Biochemist: The target is ComA operon protein 2 from Actinomycetota: MEIDPKNFPRDGFLELLGVEVIDLTPERCEVRLEINDTHHQPYGIVHGGVYCTLAESAASVGAVMAIGGKPAVGMSNHTDFLRSMREGTITAVATPIHVGRSSQLWEVDMTDQEGRKVAQSKVRLFNLPDGVAD

The starting binder is a nanobody: EVQLVESGGGVVQPGGSLRLSCAASGSTIRTNLMAWYRQAPGKQRELVALILPDGRIISADSVKGRFTISRVNAKDTVYLQMNSLRPEDTALYYCYMLEAEGEEEYEYWGQGTLVTVSS

Predicted starting complex, target first:
């Protein structure tokens, strides 16, 4: 099952932040963000919430893909902040740890443009039953 | 070990109300997704409503505005308030808990409580 990343549906929050989906398969979702001033916290480095959002987005997109396009809802997001950033590009790569009948667990590794790890997350999702989408 | 025990089912007239309760033992519900499912004779089991640990609720379109799921974590109990009951709501109602940790997920089901809506 392959969905063209250029045609992937986007919510308003992903567009507001400028998150781009780079690669999408049932086993991997890569998203990218070019840092600008709207991503900064008051002390001038990238806000921790940006990493959480990238992780949530990458894992959610991957999770939906992993179950054939059916909806999944996020249950938890645990993000470790490993290296601060001020500028550059954040790449987030989500891969599944567990794709079950009822739930999924995804790992998201985030790196800067030089490949240094800047954050890491685990995101758990619940697979919505038929009839409750939306 | 983990047990879900439903109560509150019964016979009610169309337009009436019932409140279902589900008491959990052997585990806490505080960190777990809780839900109510139902199964009418000859039909597949379907989700009625679920409530996430953070309180978000998702309900089937057929019961929106009429049924409300809630949880009281201190009692390890989840409820389903059913208002404006219709004959098509007649079903066996099951309590459900999803416990997920690490790479493991465990689904628990109660034995069900029967709701009959008829004149």
């Amino acid at each position: 099952m392959e969905i063209d990343p250029k045609n992937f549906p986007r919510d308003g929050f992903l567009e507001l932040l400028g998150v781009e989906v780079i690669d999408l398969t049932p086993e991997r979702c890569e998203v990218r963000l070019e840092i600008n001033d709207t991503h900064h916290q008051p002390y001038g480095i990238v806000h921790g919430g940006v990493y959480c959002t990238l992780a949530e987005s990458a894992a959610s997109v991957g999770a939906v893909m992993a179950i054939g396009g059916k909806p999944a809802v996020g249950m938890s997001n645990h993000t470790d902040f490993l290296r601060s950033m001020r500028e550059g590009t954040i790449t987030a790569v989500a891969t599944p740890i567990h794709v079950g009948r009822s739930s999924q667990l995804w790992e998201v590794d985030m790196t800067d443009q030089e490949g240094r790890k800047v954050a890491q997350s685990k995101v758990r999702l619940f697979n919505l039953p038929d009839g409750v989408a939306d | 070990e983990v047990q879900l025990v439903e109560s509150g089912g019964g016979v009610v007239q169309p337009g009436g109300s019932l409140r279902l309760s589900c008491a959990a033992s052997g585990s806490t519900i505080r960190t777990n997704l809780m839900a109510w499912y139902r199964q009418a004779p000859g039909k597949q089991r379907e989700l009625v409503a679920l409530i996430l640990p953070d309180g978000r609720i998702i309900s089937a379109d057929s019961v929106k505005g009429r049924f409300t799921i809630s949880r009281v974590n201190a009692k390890d109990t989840v409820y389903l308030q059913m208002n404006s009951l219709r004959p098509e709501d007649t079903a066996l109602y099951y309590c459900y808990m999803l416990e997920a940790e690490g790479e493991e997920e465990y689904e628990y089901w109660g034995q069900g409580t029967l709701v009959t809506v008829s004149s």

Where do they meet?

Structural biologist: The nanobody covers target strands bearing Ile97, Arg124 and Phe126, plus loops around Ser102 and Val132. Numbering runs sequentially along each chain. Every structure and outcome here is computed, not measured.

Biochemist: Do A100H and E105M, in CDR3, reduce affinity?

Structural biologist: Yes, predicted affinity decreases. His100 adds a hydrogen bond to target Arg124, but Met105 gives up glutamate's hydrogen bonds to target Ser102 and Ser103. Losing that polar anchor probably outweighs the gain.

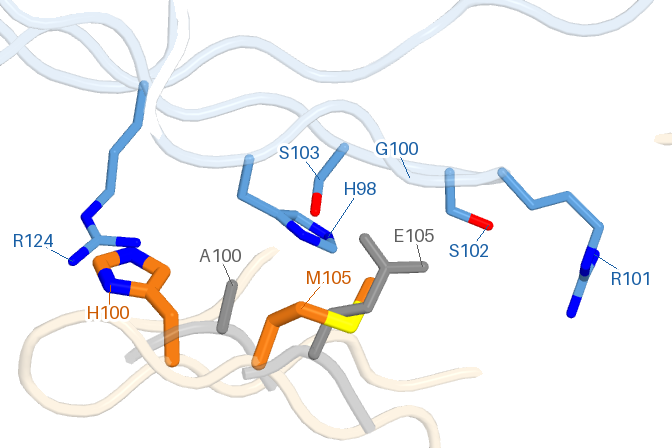
E105M and A100H near target Ser102, Ser103 and Arg124, with old side chains gray, new ones orange and target residues blue. The close-ups each come from a single predicted structure, whose polar contacts are dashed; the text counts only contacts that most of the models share.

Biochemist: Does the R56K, E107K variant retain less affinity than the running best?

Structural biologist: Yes, far less is predicted. CDR2's Arg56 hydrogen-bonds to the target's Gly74 backbone, and CDR3's Glu107 to target Ser102. The variant has no reliable pose, but reversing a charge near target Arg101 could be costly.

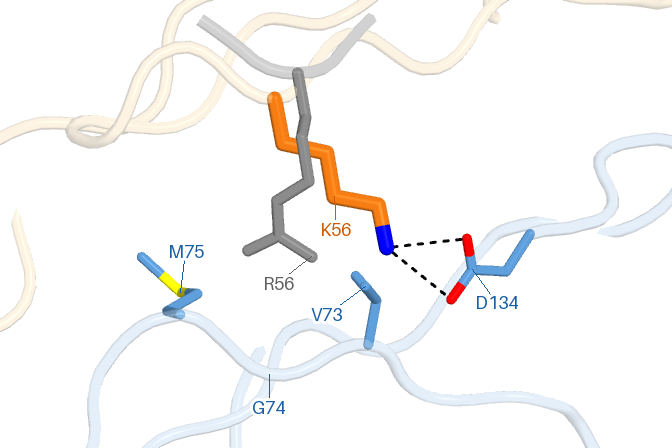
R56K near target Val73, Gly74 and Asp134.

Biochemist: Should S59T and L98I go into affinity maturation?

Structural biologist: They're optional; predicted binding is about unchanged. CDR2 position 59 only grazes the target either way. In CDR3, isoleucine trades leucine's packing on target Ser102 and Phe126 for glancing contacts, with little apparent cost.

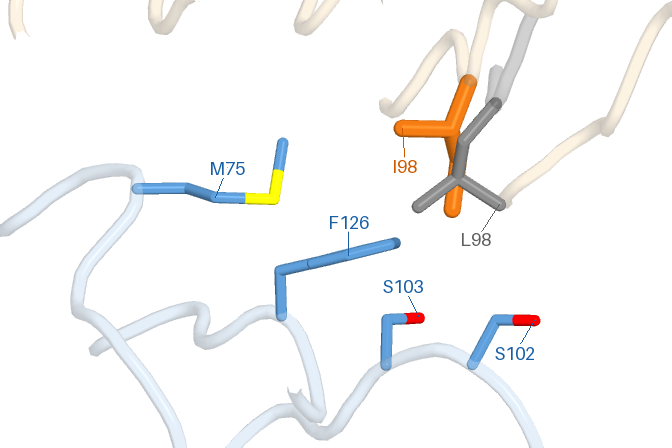
L98I near target Met75, Ser102 and Phe126.

Biochemist: After L52M and A100K, does binding go down?

Structural biologist: Yes, it drops in the prediction. CDR2's Leu52 skims target Val73 to Met75, while binder Ala100 rests against target Arg124. Lysine might repel that arginine, though the new pose is too uncertain to tell.

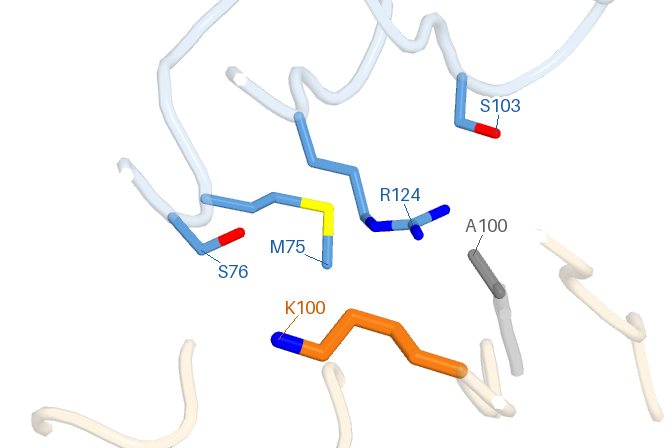
A100K near target Met75 and Arg124.

Biochemist: Does L33Y with E103Q match, exceed or fall short of the running best?

Structural biologist: It falls short in predicted binding. CDR1's Leu33 lies against target Phe126; CDR3's Glu103 touches target Ile97 and makes a backbone hydrogen bond to His98. Tyrosine may be too bulky, but no dependable pose shows that.

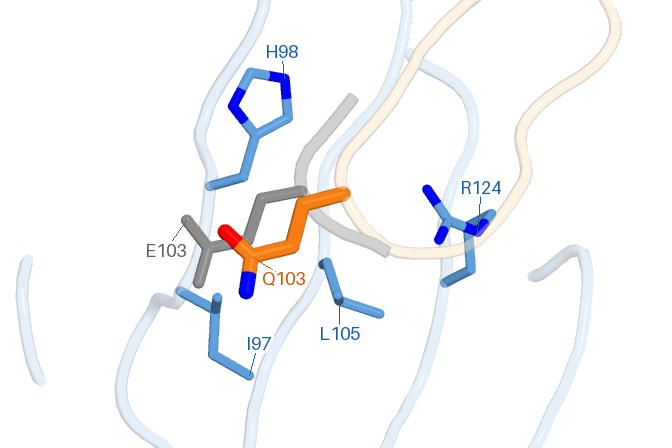
E103Q near target Ile97 and His98.

Biochemist: Do L33N and L50I reduce affinity?

Structural biologist: Yes, modelled affinity decreases. Binder Leu33 and CDR2's Leu50 both press on target Phe126. The variant's placement is unclear, but a polar amide is a plausible mismatch for that greasy ring.

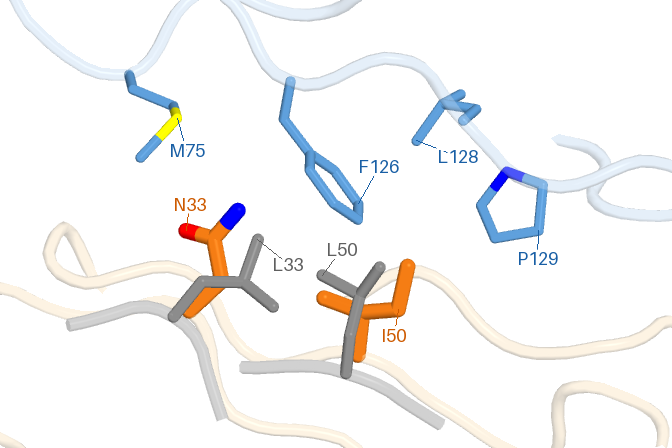
L50I and L33N near target Met75 and Phe126.

Biochemist: Does the L33I, A100G variant retain less affinity?

Structural biologist: Yes, much less is expected, and its pose is unresolved. Isoleucine reshapes the side chain facing target Phe126, while glycine removes the methyl against target Arg124 and may loosen CDR3. Either could be responsible.

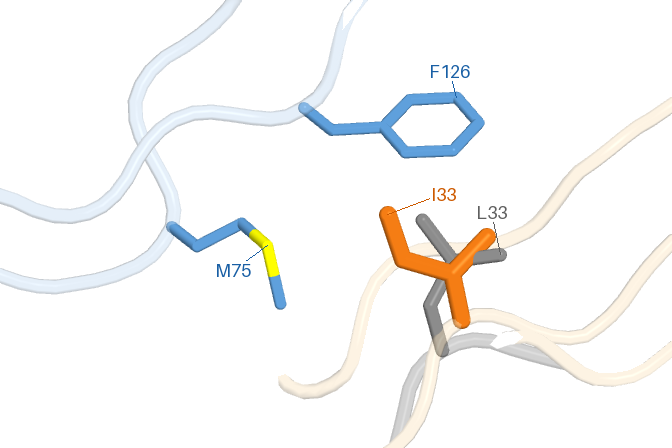
L33I near target Met75 and Phe126.

Biochemist: Should L98P and E107G go into maturation?

Structural biologist: No; they're predicted to undermine binding severely. They remove binder Leu98's packing on target Phe126 and binder Glu107's hydrogen bond to target Ser102. Proline and glycine might also distort CDR3's base, though no trustworthy pose emerges.

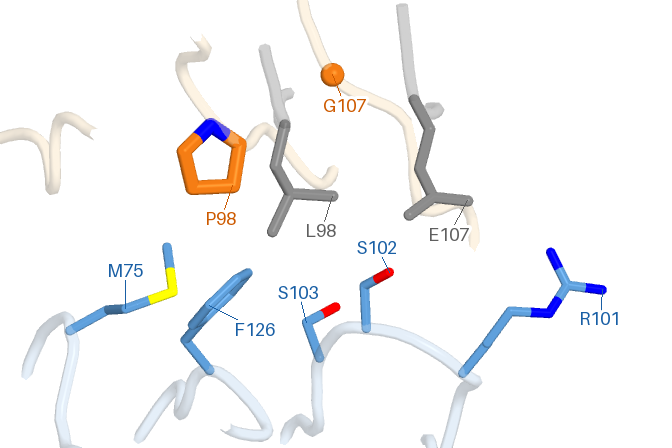
L98P and E107G near target Arg101, Ser102 and Phe126.

Biochemist: After R30S and L33V, does binding go down?

Structural biologist: No, computed binding stays about level. CDR1 position 30 has no stable contact either way. Val33 keeps target Phe126 and adds Met75, so a smaller hydrophobe seems to fit. Binder Pro53 also reaches Met75, and binder Glu107 forms a salt bridge with target Arg101, without net benefit.

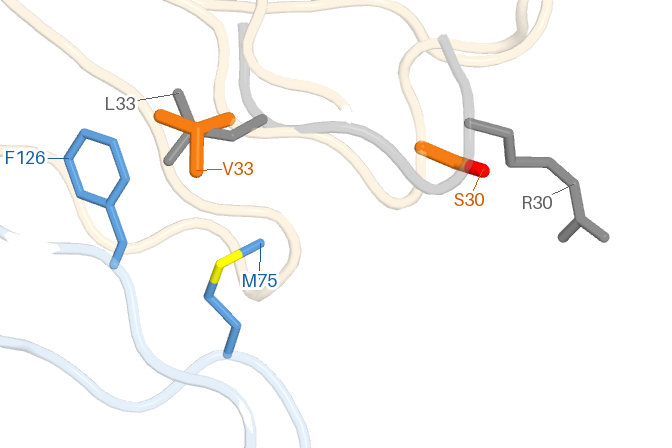
L33V and R30S with target Met75 and Phe126.

Biochemist: How does G102D with E103R compare with the running best?

Structural biologist: It roughly matches it in predicted binding. These CDR3 positions keep their backbone hydrogen bonds to target Arg124 and His98, and Arg103 packs on target Ile97 and His98. Reliance on the backbone may explain why such different charges are tolerated.

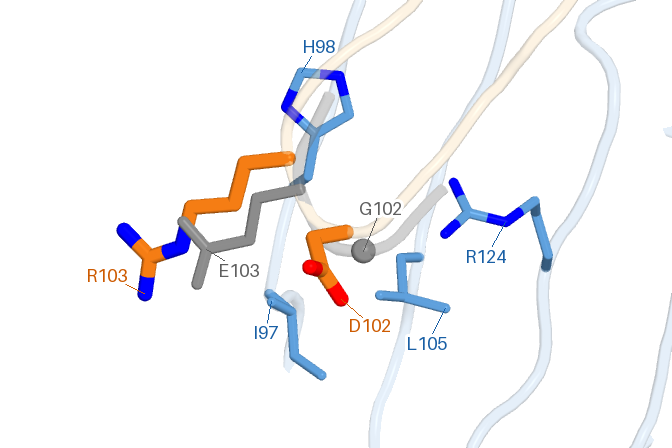
E103R and G102D near target Ile97, His98 and Arg124.

Biochemist: Do L33Q and Y96F reduce affinity?

Structural biologist: Yes, predicted affinity falls. Glutamine brings a polar group toward target Phe126, while phenylalanine removes the hydroxyl from CDR3's Tyr96, which brushes target Ser102 and Phe126. With the pose uncertain, neither can be singled out.

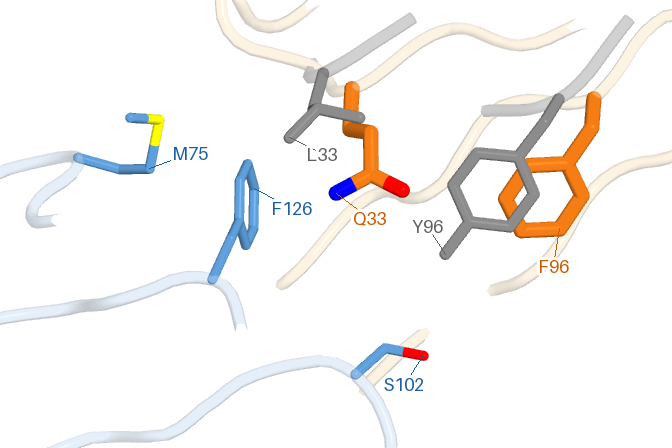
L33Q and Y96F near target Met75, Ser102 and Phe126.

Biochemist: Does the L50W, Y96I variant retain less affinity?

Structural biologist: Yes, less is predicted. Tryptophan might crowd the space where binder Leu50 meets target Phe126, and isoleucine removes an aromatic ring nearby. There is no reliable pose to check.

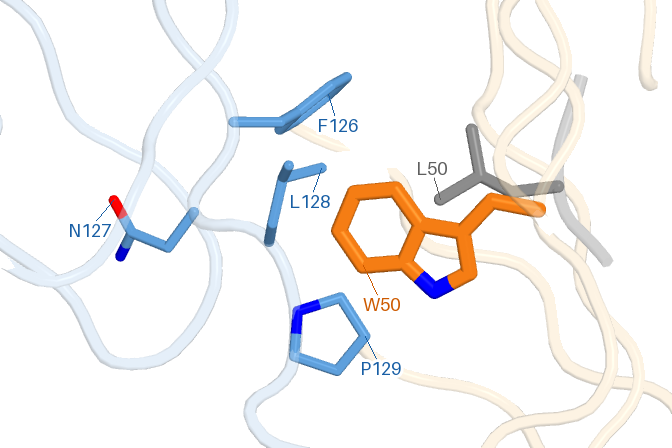
L50W near target Phe126, Leu128 and Pro129.

Biochemist: Should S59T and Y96I go into maturation?

Structural biologist: No; they're expected to weaken binding, and the pose is unclear. S59T was tolerated earlier, so suspicion falls on Y96I in this background, although Tyr96's faint target contacts hardly explain the drop. The starting design remains the running best.

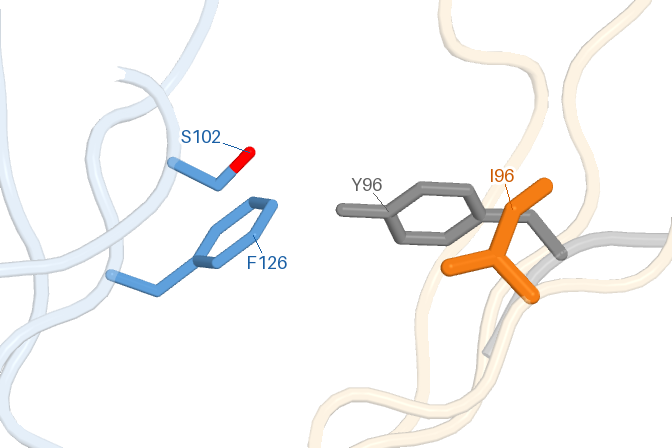
Y96I near target Ser102 and Phe126.

Biochemist: After L33P and I58W, does binding go down?

Structural biologist: No, predicted binding goes up, making this the running best. Pro33 packs on target Met75 as well as Phe126. In CDR2, Trp58 keeps isoleucine's contacts with target Leu128 and Val132 and extends to Val73. Binder Leu52 gains target Phe126, and binder Glu107 pairs with target Arg101. Broader hydrophobic coverage may explain the gain, but the edits aren't separated.

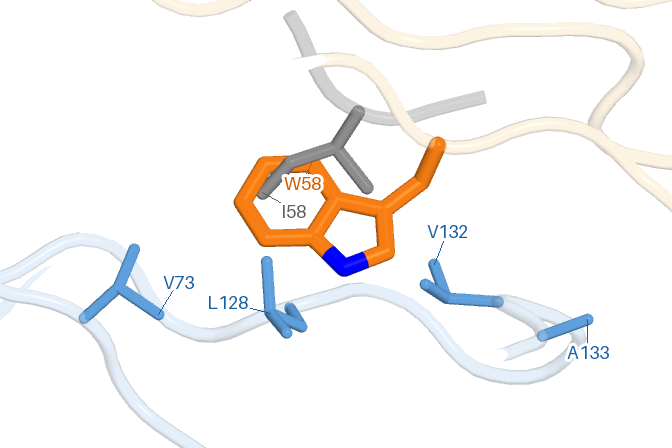
I58W near target Val73, Leu128 and Val132.

Biochemist: How does adding Y96W and E103T compare with that running best?

Structural biologist: It exceeds it in modelled binding, so both edits carry forward. Position 96 exchanges a hydrogen bond to target Ser102, present in that design, for packing on Phe126. Position 103 shifts from target Ile97 to His98, and binder Pro53 gains target Met75. The extra nonpolar contact plausibly helps.

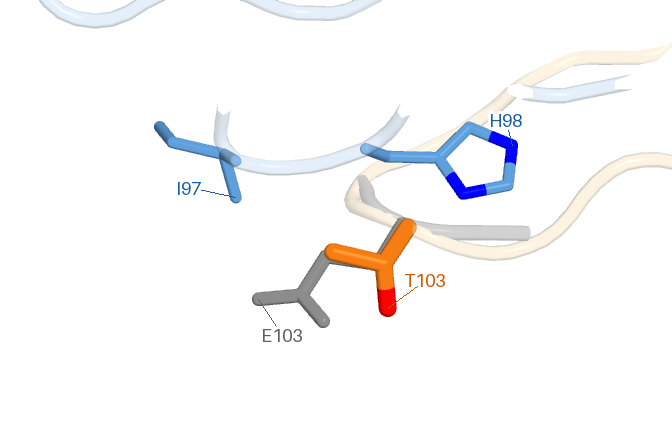
E103T near target Ile97 and His98.

Biochemist: Do W96I and L98W then reduce affinity?

Structural biologist: No, predicted affinity rises greatly, and both are kept. Ile96 makes no lasting contact, but Trp98 retains leucine's packing on target Ser102 and Phe126 and reaches Pro129. Binder Leu50 moves from target Phe126 to Val132, which framework Leu47 releases. Binder Leu52 gains target Val73, Glu105 packs on target Arg101, and Arg56 loses its bond to target Gly74. Ile96 featured in two earlier setbacks, so context seems to matter: here it may leave room for Trp98.

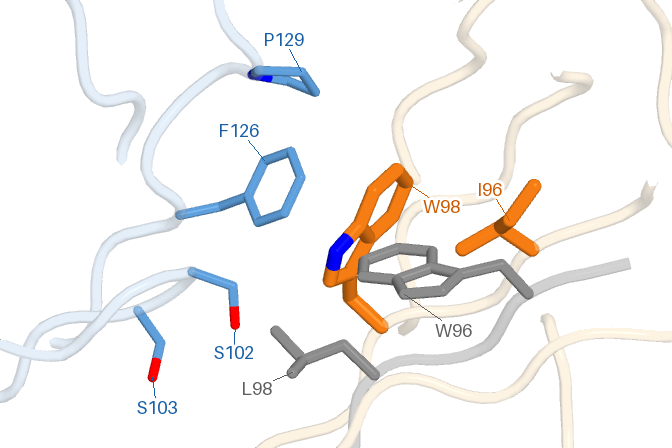
L98W and W96I near target Ser102, Phe126 and Pro129.

Biochemist: Which design is best overall?

Structural biologist: That one, with L33P, I58W, Y96I, L98W and E103T. It has a confidently modelled interface and is predicted to bind far better than the start: EVQLVESGGGVVQPGGSLRLSCAASGSTIRTNPMAWYRQAPGKQRELVALILPDGRIWSADSVKGRFTISRVNAKDTVYLQMNSLRPEDTALYYCIMWEAEGTEEYEYWGQGTLVTVSS

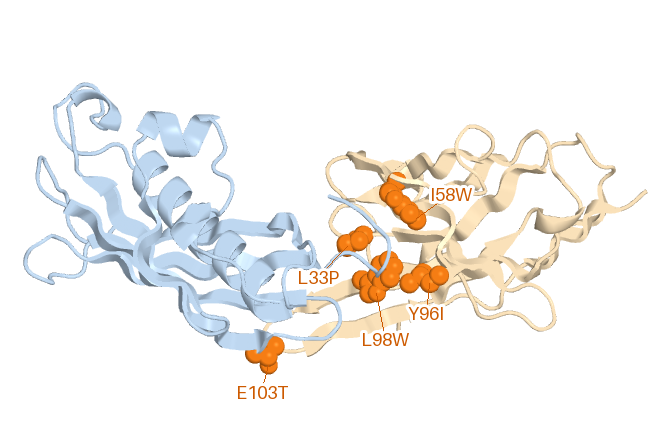
The final complex, target pale blue and binder pale orange, with changed side chains as orange spheres.

Biochemist: So what does this target want?

Structural biologist: The predictions favor hydrophobic cover over target Val73, Met75, Phe126, Pro129 and Val132. The binder supplies it with compact proline at 33, leucines at 47, 50 and 52, Pro53, and tryptophans at 58 and 98, with isoleucine at 96 accompanying Trp98.

They also favor keeping binder Glu105, which hydrogen-bonds to target His98 and the Arg101 to Ser103 stretch, and binder Arg56, now salt-bridged to target Asp134. Alanine suits binder position 100 against target Arg124, while 102 and 103 tolerate varied side chains.

They disfavor polar or aromatic residues at binder position 33, replacing Ala100, Glu105 or Glu107, proline at 98, and tryptophan at 50. Because every edit came paired, each of these preferences remains an inference.